The starting design is a nanobody set against an AsnC family transcriptional regulator from Roseobacteraceae.

Target: MTTCVFIQIRCKPGTTYRVAEEIALKEIHSELHSTSGEYDLLMKLYVPSGEDVGKYINDRLLDIPEIERTLTTLTFKAF

Starting nanobody: QVKLQESGGGLVQPGGSLRLSCASSVPLSSLNNTGWYRQAPGKQRELVAGIDSEGTTTYADSVKGRFTISRDDAKNTVFLQMNSLTTEDTAVYYCNAIADENGEMFRYWGQGTQVTVSS

In silico complex, binder last:
């Protein structure tokens, strides 16, 4: 069983598309969108059962230095 | 609010060594990851070495065997030992830390320390 999470990603100015390309190469997301507002990207992904959600995400995003901040939103139920 | 302060940079001849230090304003155990990036003029900032809270290390291919990252939890300090330096290692070296709290990840940078490898 997997956990659906959404991650808002803030990038260093001018780097959003490069960050999106880096994320795409990792092949971990089900959706990745550019967004307006405080954050630059919105990512939807599924975390496998038994994984520490925070560690799973950090292990896969930390090596992208242009990511300045993320906010992870856990979900409980899809309708 | 993590503050990072680098020291130990300078001018060194090819083949020489330098030891960089990065002092953290918080315990290293409270950080998910710490490490070093570098940026040469006209280039992207690149990972040099990282060390996580468990002590697991990572290195860029270009520095493996020459550089060693370590940490001293009692001093809240991360070190980068750089041996067998070449002119290709000339860059500003930045300390980097990752903190994660309540689903929010924050990346922190030091101000950088210049390393110049030149005859």

Numbering is sequential along each chain, not by an antibody scheme. The binder's CDR3 runs alongside a target strand, its G103, M105 and R107 forming backbone hydrogen bonds with target T72, T70 and E68. Binder I98 rests on target L62, and framework residues Y37 and W109 on target P65. All structures and binding effects here come from computation, not measurement. Each trial alters the baseline, the best design so far.

## Trial 1: I98P

Proline replaces binder I98, which leans on target L62. In this model, I98P appears to leave the binder much worse at binding. No reliable pose emerges; proline may distort the base of CDR3.

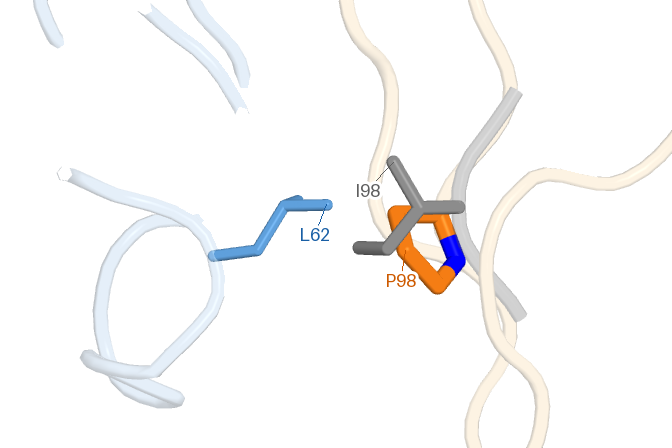
I98P near target L62, with the old side chain gray, the new one orange and target residues blue. Each close-up shows one of several predicted models, with close polar atoms joined by dashes; the discussion ignores those that don't recur across predictions.

## Trial 2: E54G, D100I, M105R

Binder E54 has no steady contact, D100 hydrogen-bonds to target N58, and M105 packs against target L62 and T70. For these replacements, the model expects binding to fall. R105 reaches target N58, but neither it nor I98 touches target L62, and G103 loses its backbone bond. Uncovering the leucine may outweigh gains elsewhere.

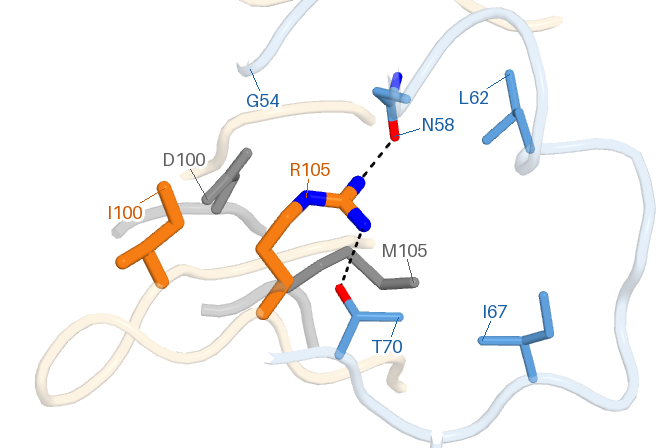
M105R and D100I near target N58, L62 and T70.

## Trial 3: I98F, G103H

Binder I98 touches target L62, while G103 pairs with the backbone of target T72. Swapped into the baseline, I98F and G103H are predicted to impair binding severely. Crowding is conceivable, but without a dependable pose neither replacement can be singled out.

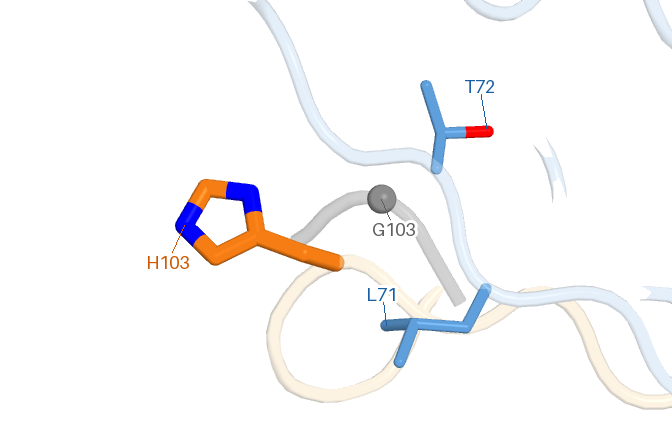
G103H near target L71 and T72.

## Trial 4: E104W, M105N

Binder E104 forms a salt bridge with target R69 and touches L71; binder M105 covers target L62 and T70. Calculations indicate that these replacements strongly disfavor complex formation. The pose is uncertain, perhaps because a charge pair and a hydrophobic contact are removed together.

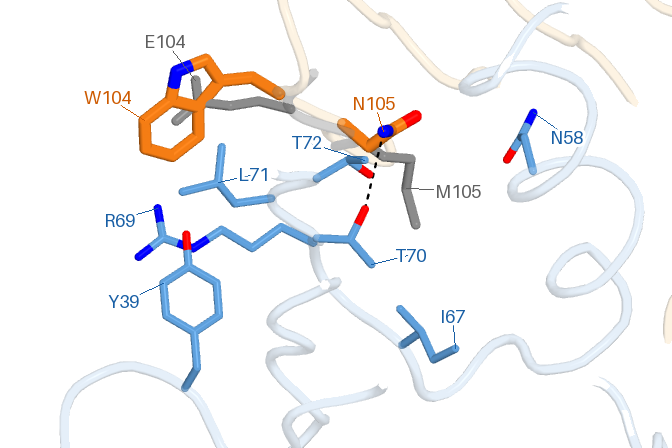
M105N and E104W near target R69, T70 and L71.

## Trial 5: I98Y, G103H

Tyrosine now replaces the isoleucine on target L62, with histidine again beside target T72. This variant's affinity is estimated to be far below the baseline's. Yet Y98 touches target N58 and L62, and H103 keeps the backbone bond while packing against target T72 and L74. These contacts do not explain the loss.

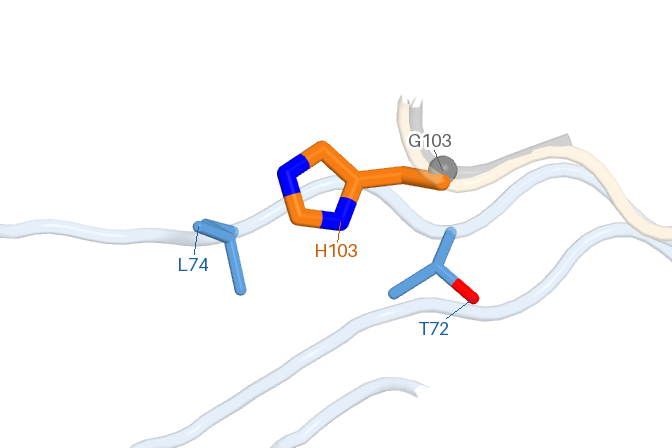
G103H near target T72 and L74.

## Trial 6: E101R, F106I

Binder E101 has no lasting contact, and F106 lies against target R69. Should both replacements be adopted, the target is predicted to be held more tightly. R101 likewise makes no steady contact and I106 still meets target R69, so the cause is unclear. Both enter the baseline.

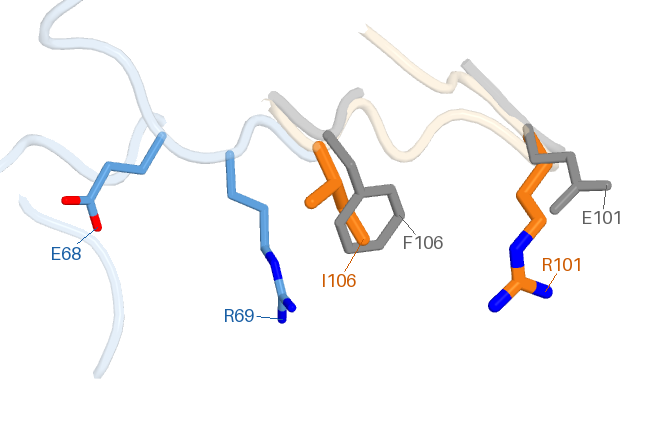
F106I and E101R near target E68 and R69.

## Trial 7: E104T, M105E

Binder E104 pairs with the charge of target R69, and M105 sits on target L62 and T70. In this model, the replacements appear to weaken binding. T104 touches target R69 without a salt bridge, and E105 hydrogen-bonds to target N58, which binder D100 releases. Binder I98 leaves target L62. New framework contacts apparently fail to compensate.

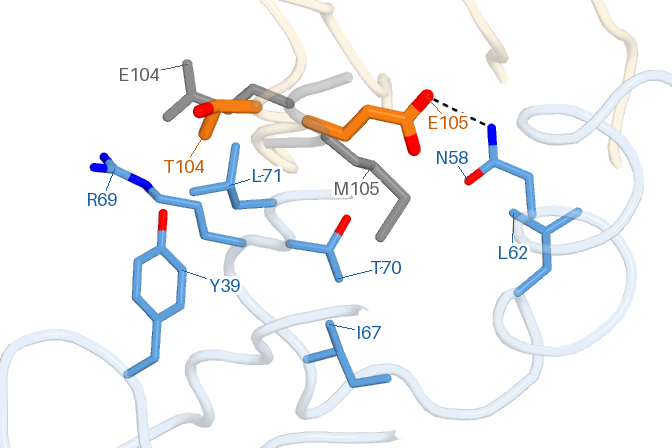
M105E and E104T near target N58, L62, R69 and T70.

## Trial 8: M105W

Tryptophan alone replaces the methionine on target L62 and T70. For M105W, the model expects binding to fall sharply. W105 keeps target T70 but loses L62, and binder R107 loses its bond to the backbone of target P65. The ring seems poorly accommodated in these surroundings.

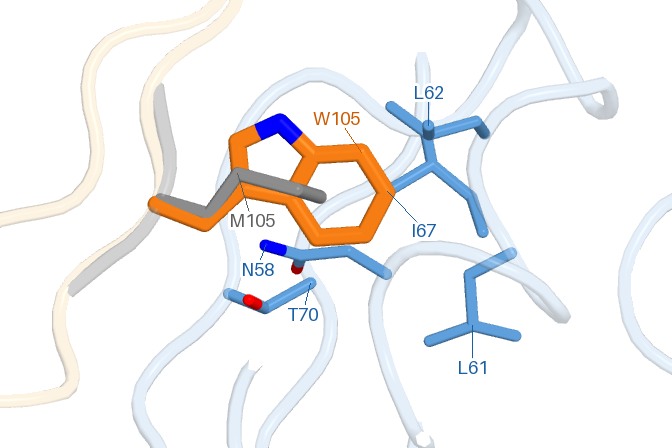
M105W near target N58, L62 and T70.

## Trial 9: D100I

Binder D100 hydrogen-bonds to target N58. Swapped into the baseline, D100I is predicted to make little difference to binding. I100 packs against the same asparagine, suggesting an even trade of polar for nonpolar contact. The baseline keeps D100.

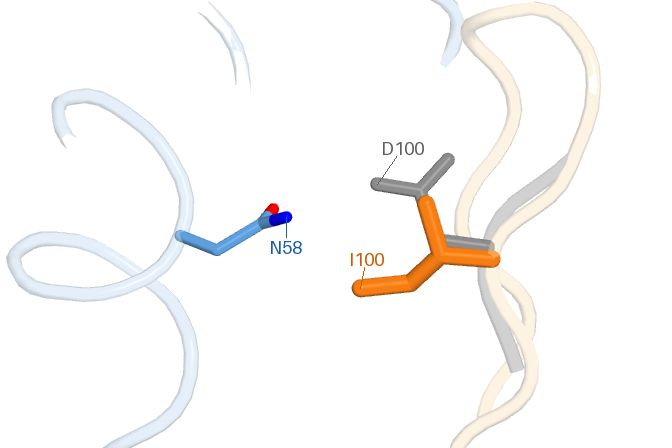
D100I near target N58.

## Trial 10: M105R

Arginine alone replaces the methionine covering target L62 and T70. Calculations indicate that M105R strongly disfavors complex formation. R105 bonds to the backbone of target G54, while binder I98 loses target L62 and binder D100 loses target N58. A charged side chain probably suits this partly hydrophobic site poorly.

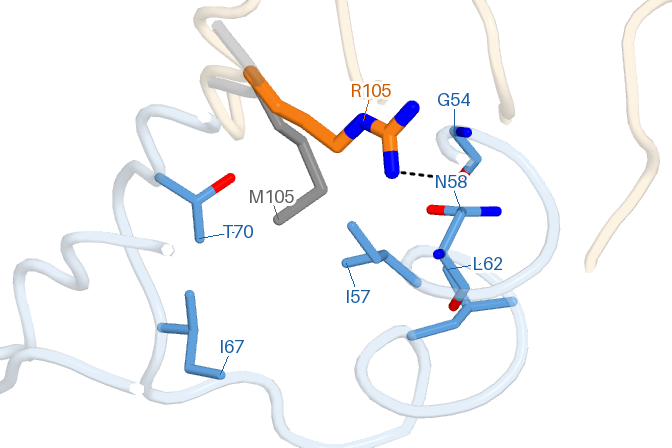
M105R near target G54, N58, L62 and T70.

## Trial 11: N33Y, M105R, R107Y

Binder N33 grazes target L62, M105 rests on target L62 and T70, and R107 hydrogen-bonds to the backbones of target L62, I64, P65 and I67. This variant's affinity is estimated to be far below the baseline's. The pose shifts, with Y33 lacking steady contact, R105 on target G54 and Y107 bonding to target N58. Losing arginine's backbone network may contribute, although M105R alone is already predicted to be costly.

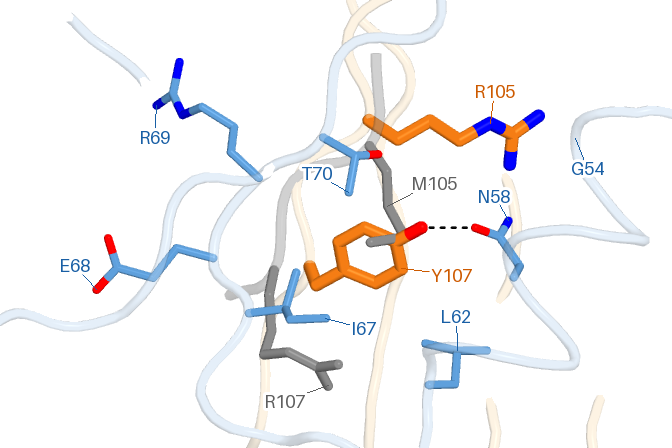
R107Y and M105R near target G54, N58, L62 and I67.

## Trial 12: T56V, D100I, M105W

Binder T56 has no steady contact, D100 bonds to target N58, and M105 touches target L62 and T70. Should these replacements be adopted, a tighter hold on the target is predicted. W105 hydrogen-bonds to target N58 and packs against N58, I67, R69 and T70. Binder I100 and N33 also engage target N58. Given trials 8 and 9, the replacements seem interdependent: removing aspartate may free the asparagine for tryptophan. V56 makes no steady contact, but its role is not isolated. All three are carried forward.

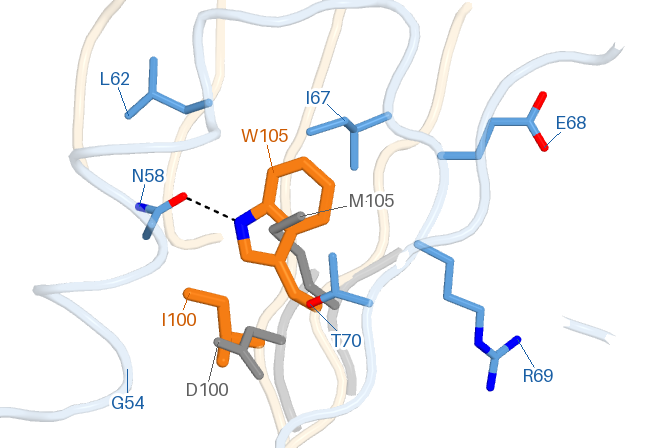
M105W and D100I near target N58, I67, R69 and T70.

## Trial 13: I100H, W105M

Binder I100 and W105 both meet target N58, with W105 also spanning target I67, R69 and T70. In this model, the replacements appear to leave the binder worse at binding. M105 returns to target L62 and T70, H100 only brushes target N58, and binder N33 loses its hydrogen bond. The cluster around the asparagine probably matters.

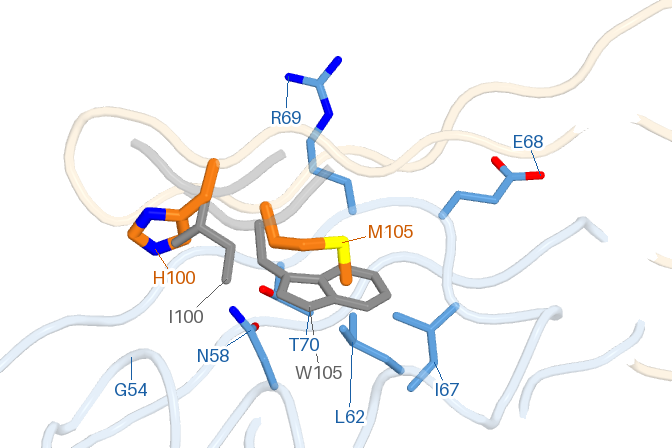
W105M and I100H near target N58, L62 and T70.

## Trial 14: G103E, I106V, R107L

Binder G103 pairs with target T72, I106 touches target R69, and R107 grips the backbone of target L62, I64 and I67. For these replacements, the model expects binding to drop steeply. No trustworthy pose is found. Leucine cannot supply arginine's side-chain hydrogen bonds, a plausible cause among three changes.

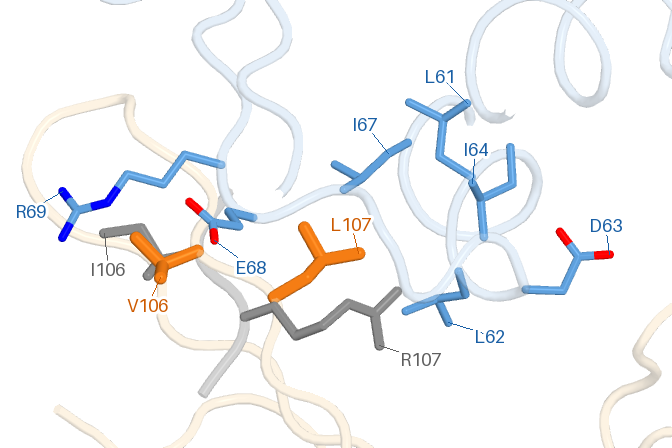
R107L and I106V near target L62, I64, I67 and R69.

## Trial 15: W105Y

Binder W105 hydrogen-bonds to target N58 and spans I67, R69 and T70. Swapped into the baseline, W105Y is predicted to impair binding greatly. Y105 packs against the same residues but lacks the bond to target N58, suggesting that tryptophan's shape and ring NH count for more than aromaticity.

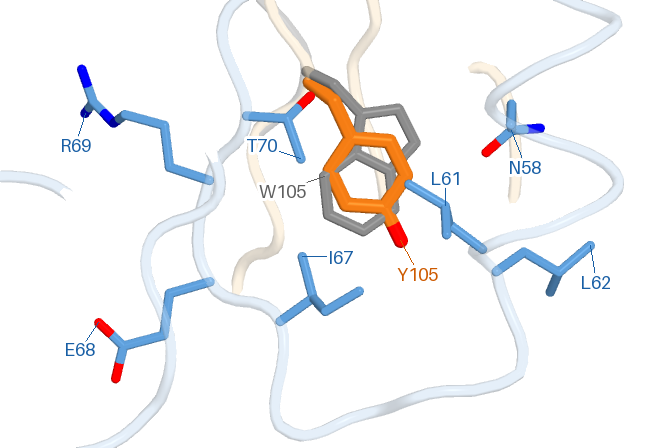
W105Y near target N58, I67, R69 and T70.

## Trial 16: G103L

Binder G103 offers target T72 only a backbone bond. Calculations indicate that G103L favors complex formation. L103 keeps that bond and packs against target T72 and L74, probably burying nonpolar surface. Histidine reaches the same residues in trial 5, but is more polar and comes with I98Y. L103 joins the baseline.

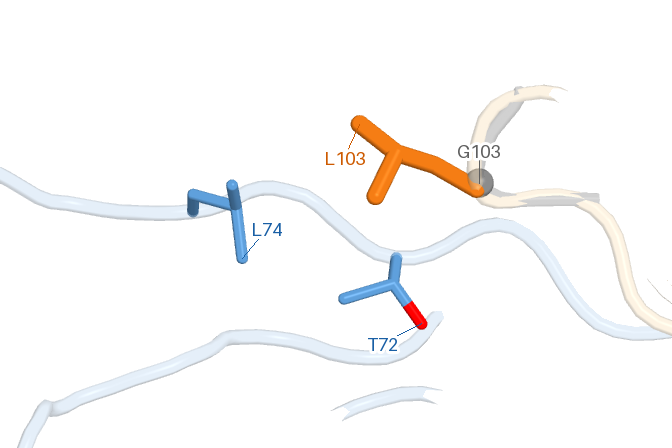
G103L near target T72 and L74.

## Trial 17: W105L, I106Y

Binder W105 bridges target N58 and the strand, while I106 touches target R69. This variant's affinity is estimated to be far below the baseline's. Y106 gains a hydrogen bond to target R69, but L105 loses the bond to target N58 and its packing on I67 and R69. Removing tryptophan is the likelier cause, and the baseline stands.

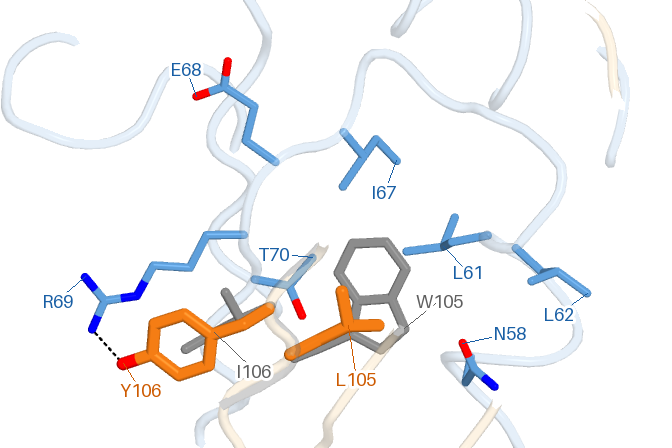
W105L and I106Y near target N58, I67, R69 and T70.

## The resulting design

The best design, from trial 16, carries T56V, D100I, E101R, G103L, M105W and F106I. It is predicted to bind far better than the start, with a confidently modelled interface.

Final nanobody: QVKLQESGGGLVQPGGSLRLSCASSVPLSSLNNTGWYRQAPGKQRELVAGIDSEGVTTYADSVKGRFTISRDDAKNTVFLQMNSLTTEDTAVYYCNAIAIRNLEWIRYWGQGTQVTVSS

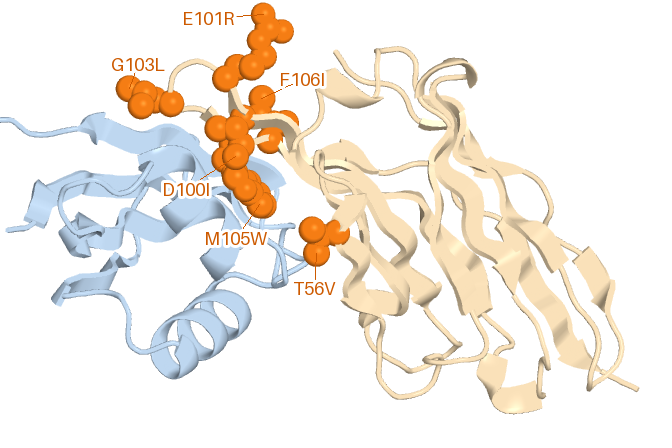
The final complex, with the target pale blue, the binder pale orange and side chains differing from the start as orange spheres.

## What the target asks of a binder

The predictions favor a CDR3 whose positions 103, 105 and 107 pair with the backbone of target T72, T70 and E68. They favor leucine at 103 against target L74, and tryptophan at 105 bonding to target N58, though tryptophan succeeds only alongside I100 and V56. Binder R107 holds the target's loop backbone, I98 covers target L62, I106 meets target R69, and Y37 and W109 rest on target P65.

The predictions argue against proline at 98, arginine at 105 and exchanging the established tryptophan for tyrosine. Aromatics at 98, glutamate at 105 and replacements of E104 or R107 also fare poorly, but are tested only in combination.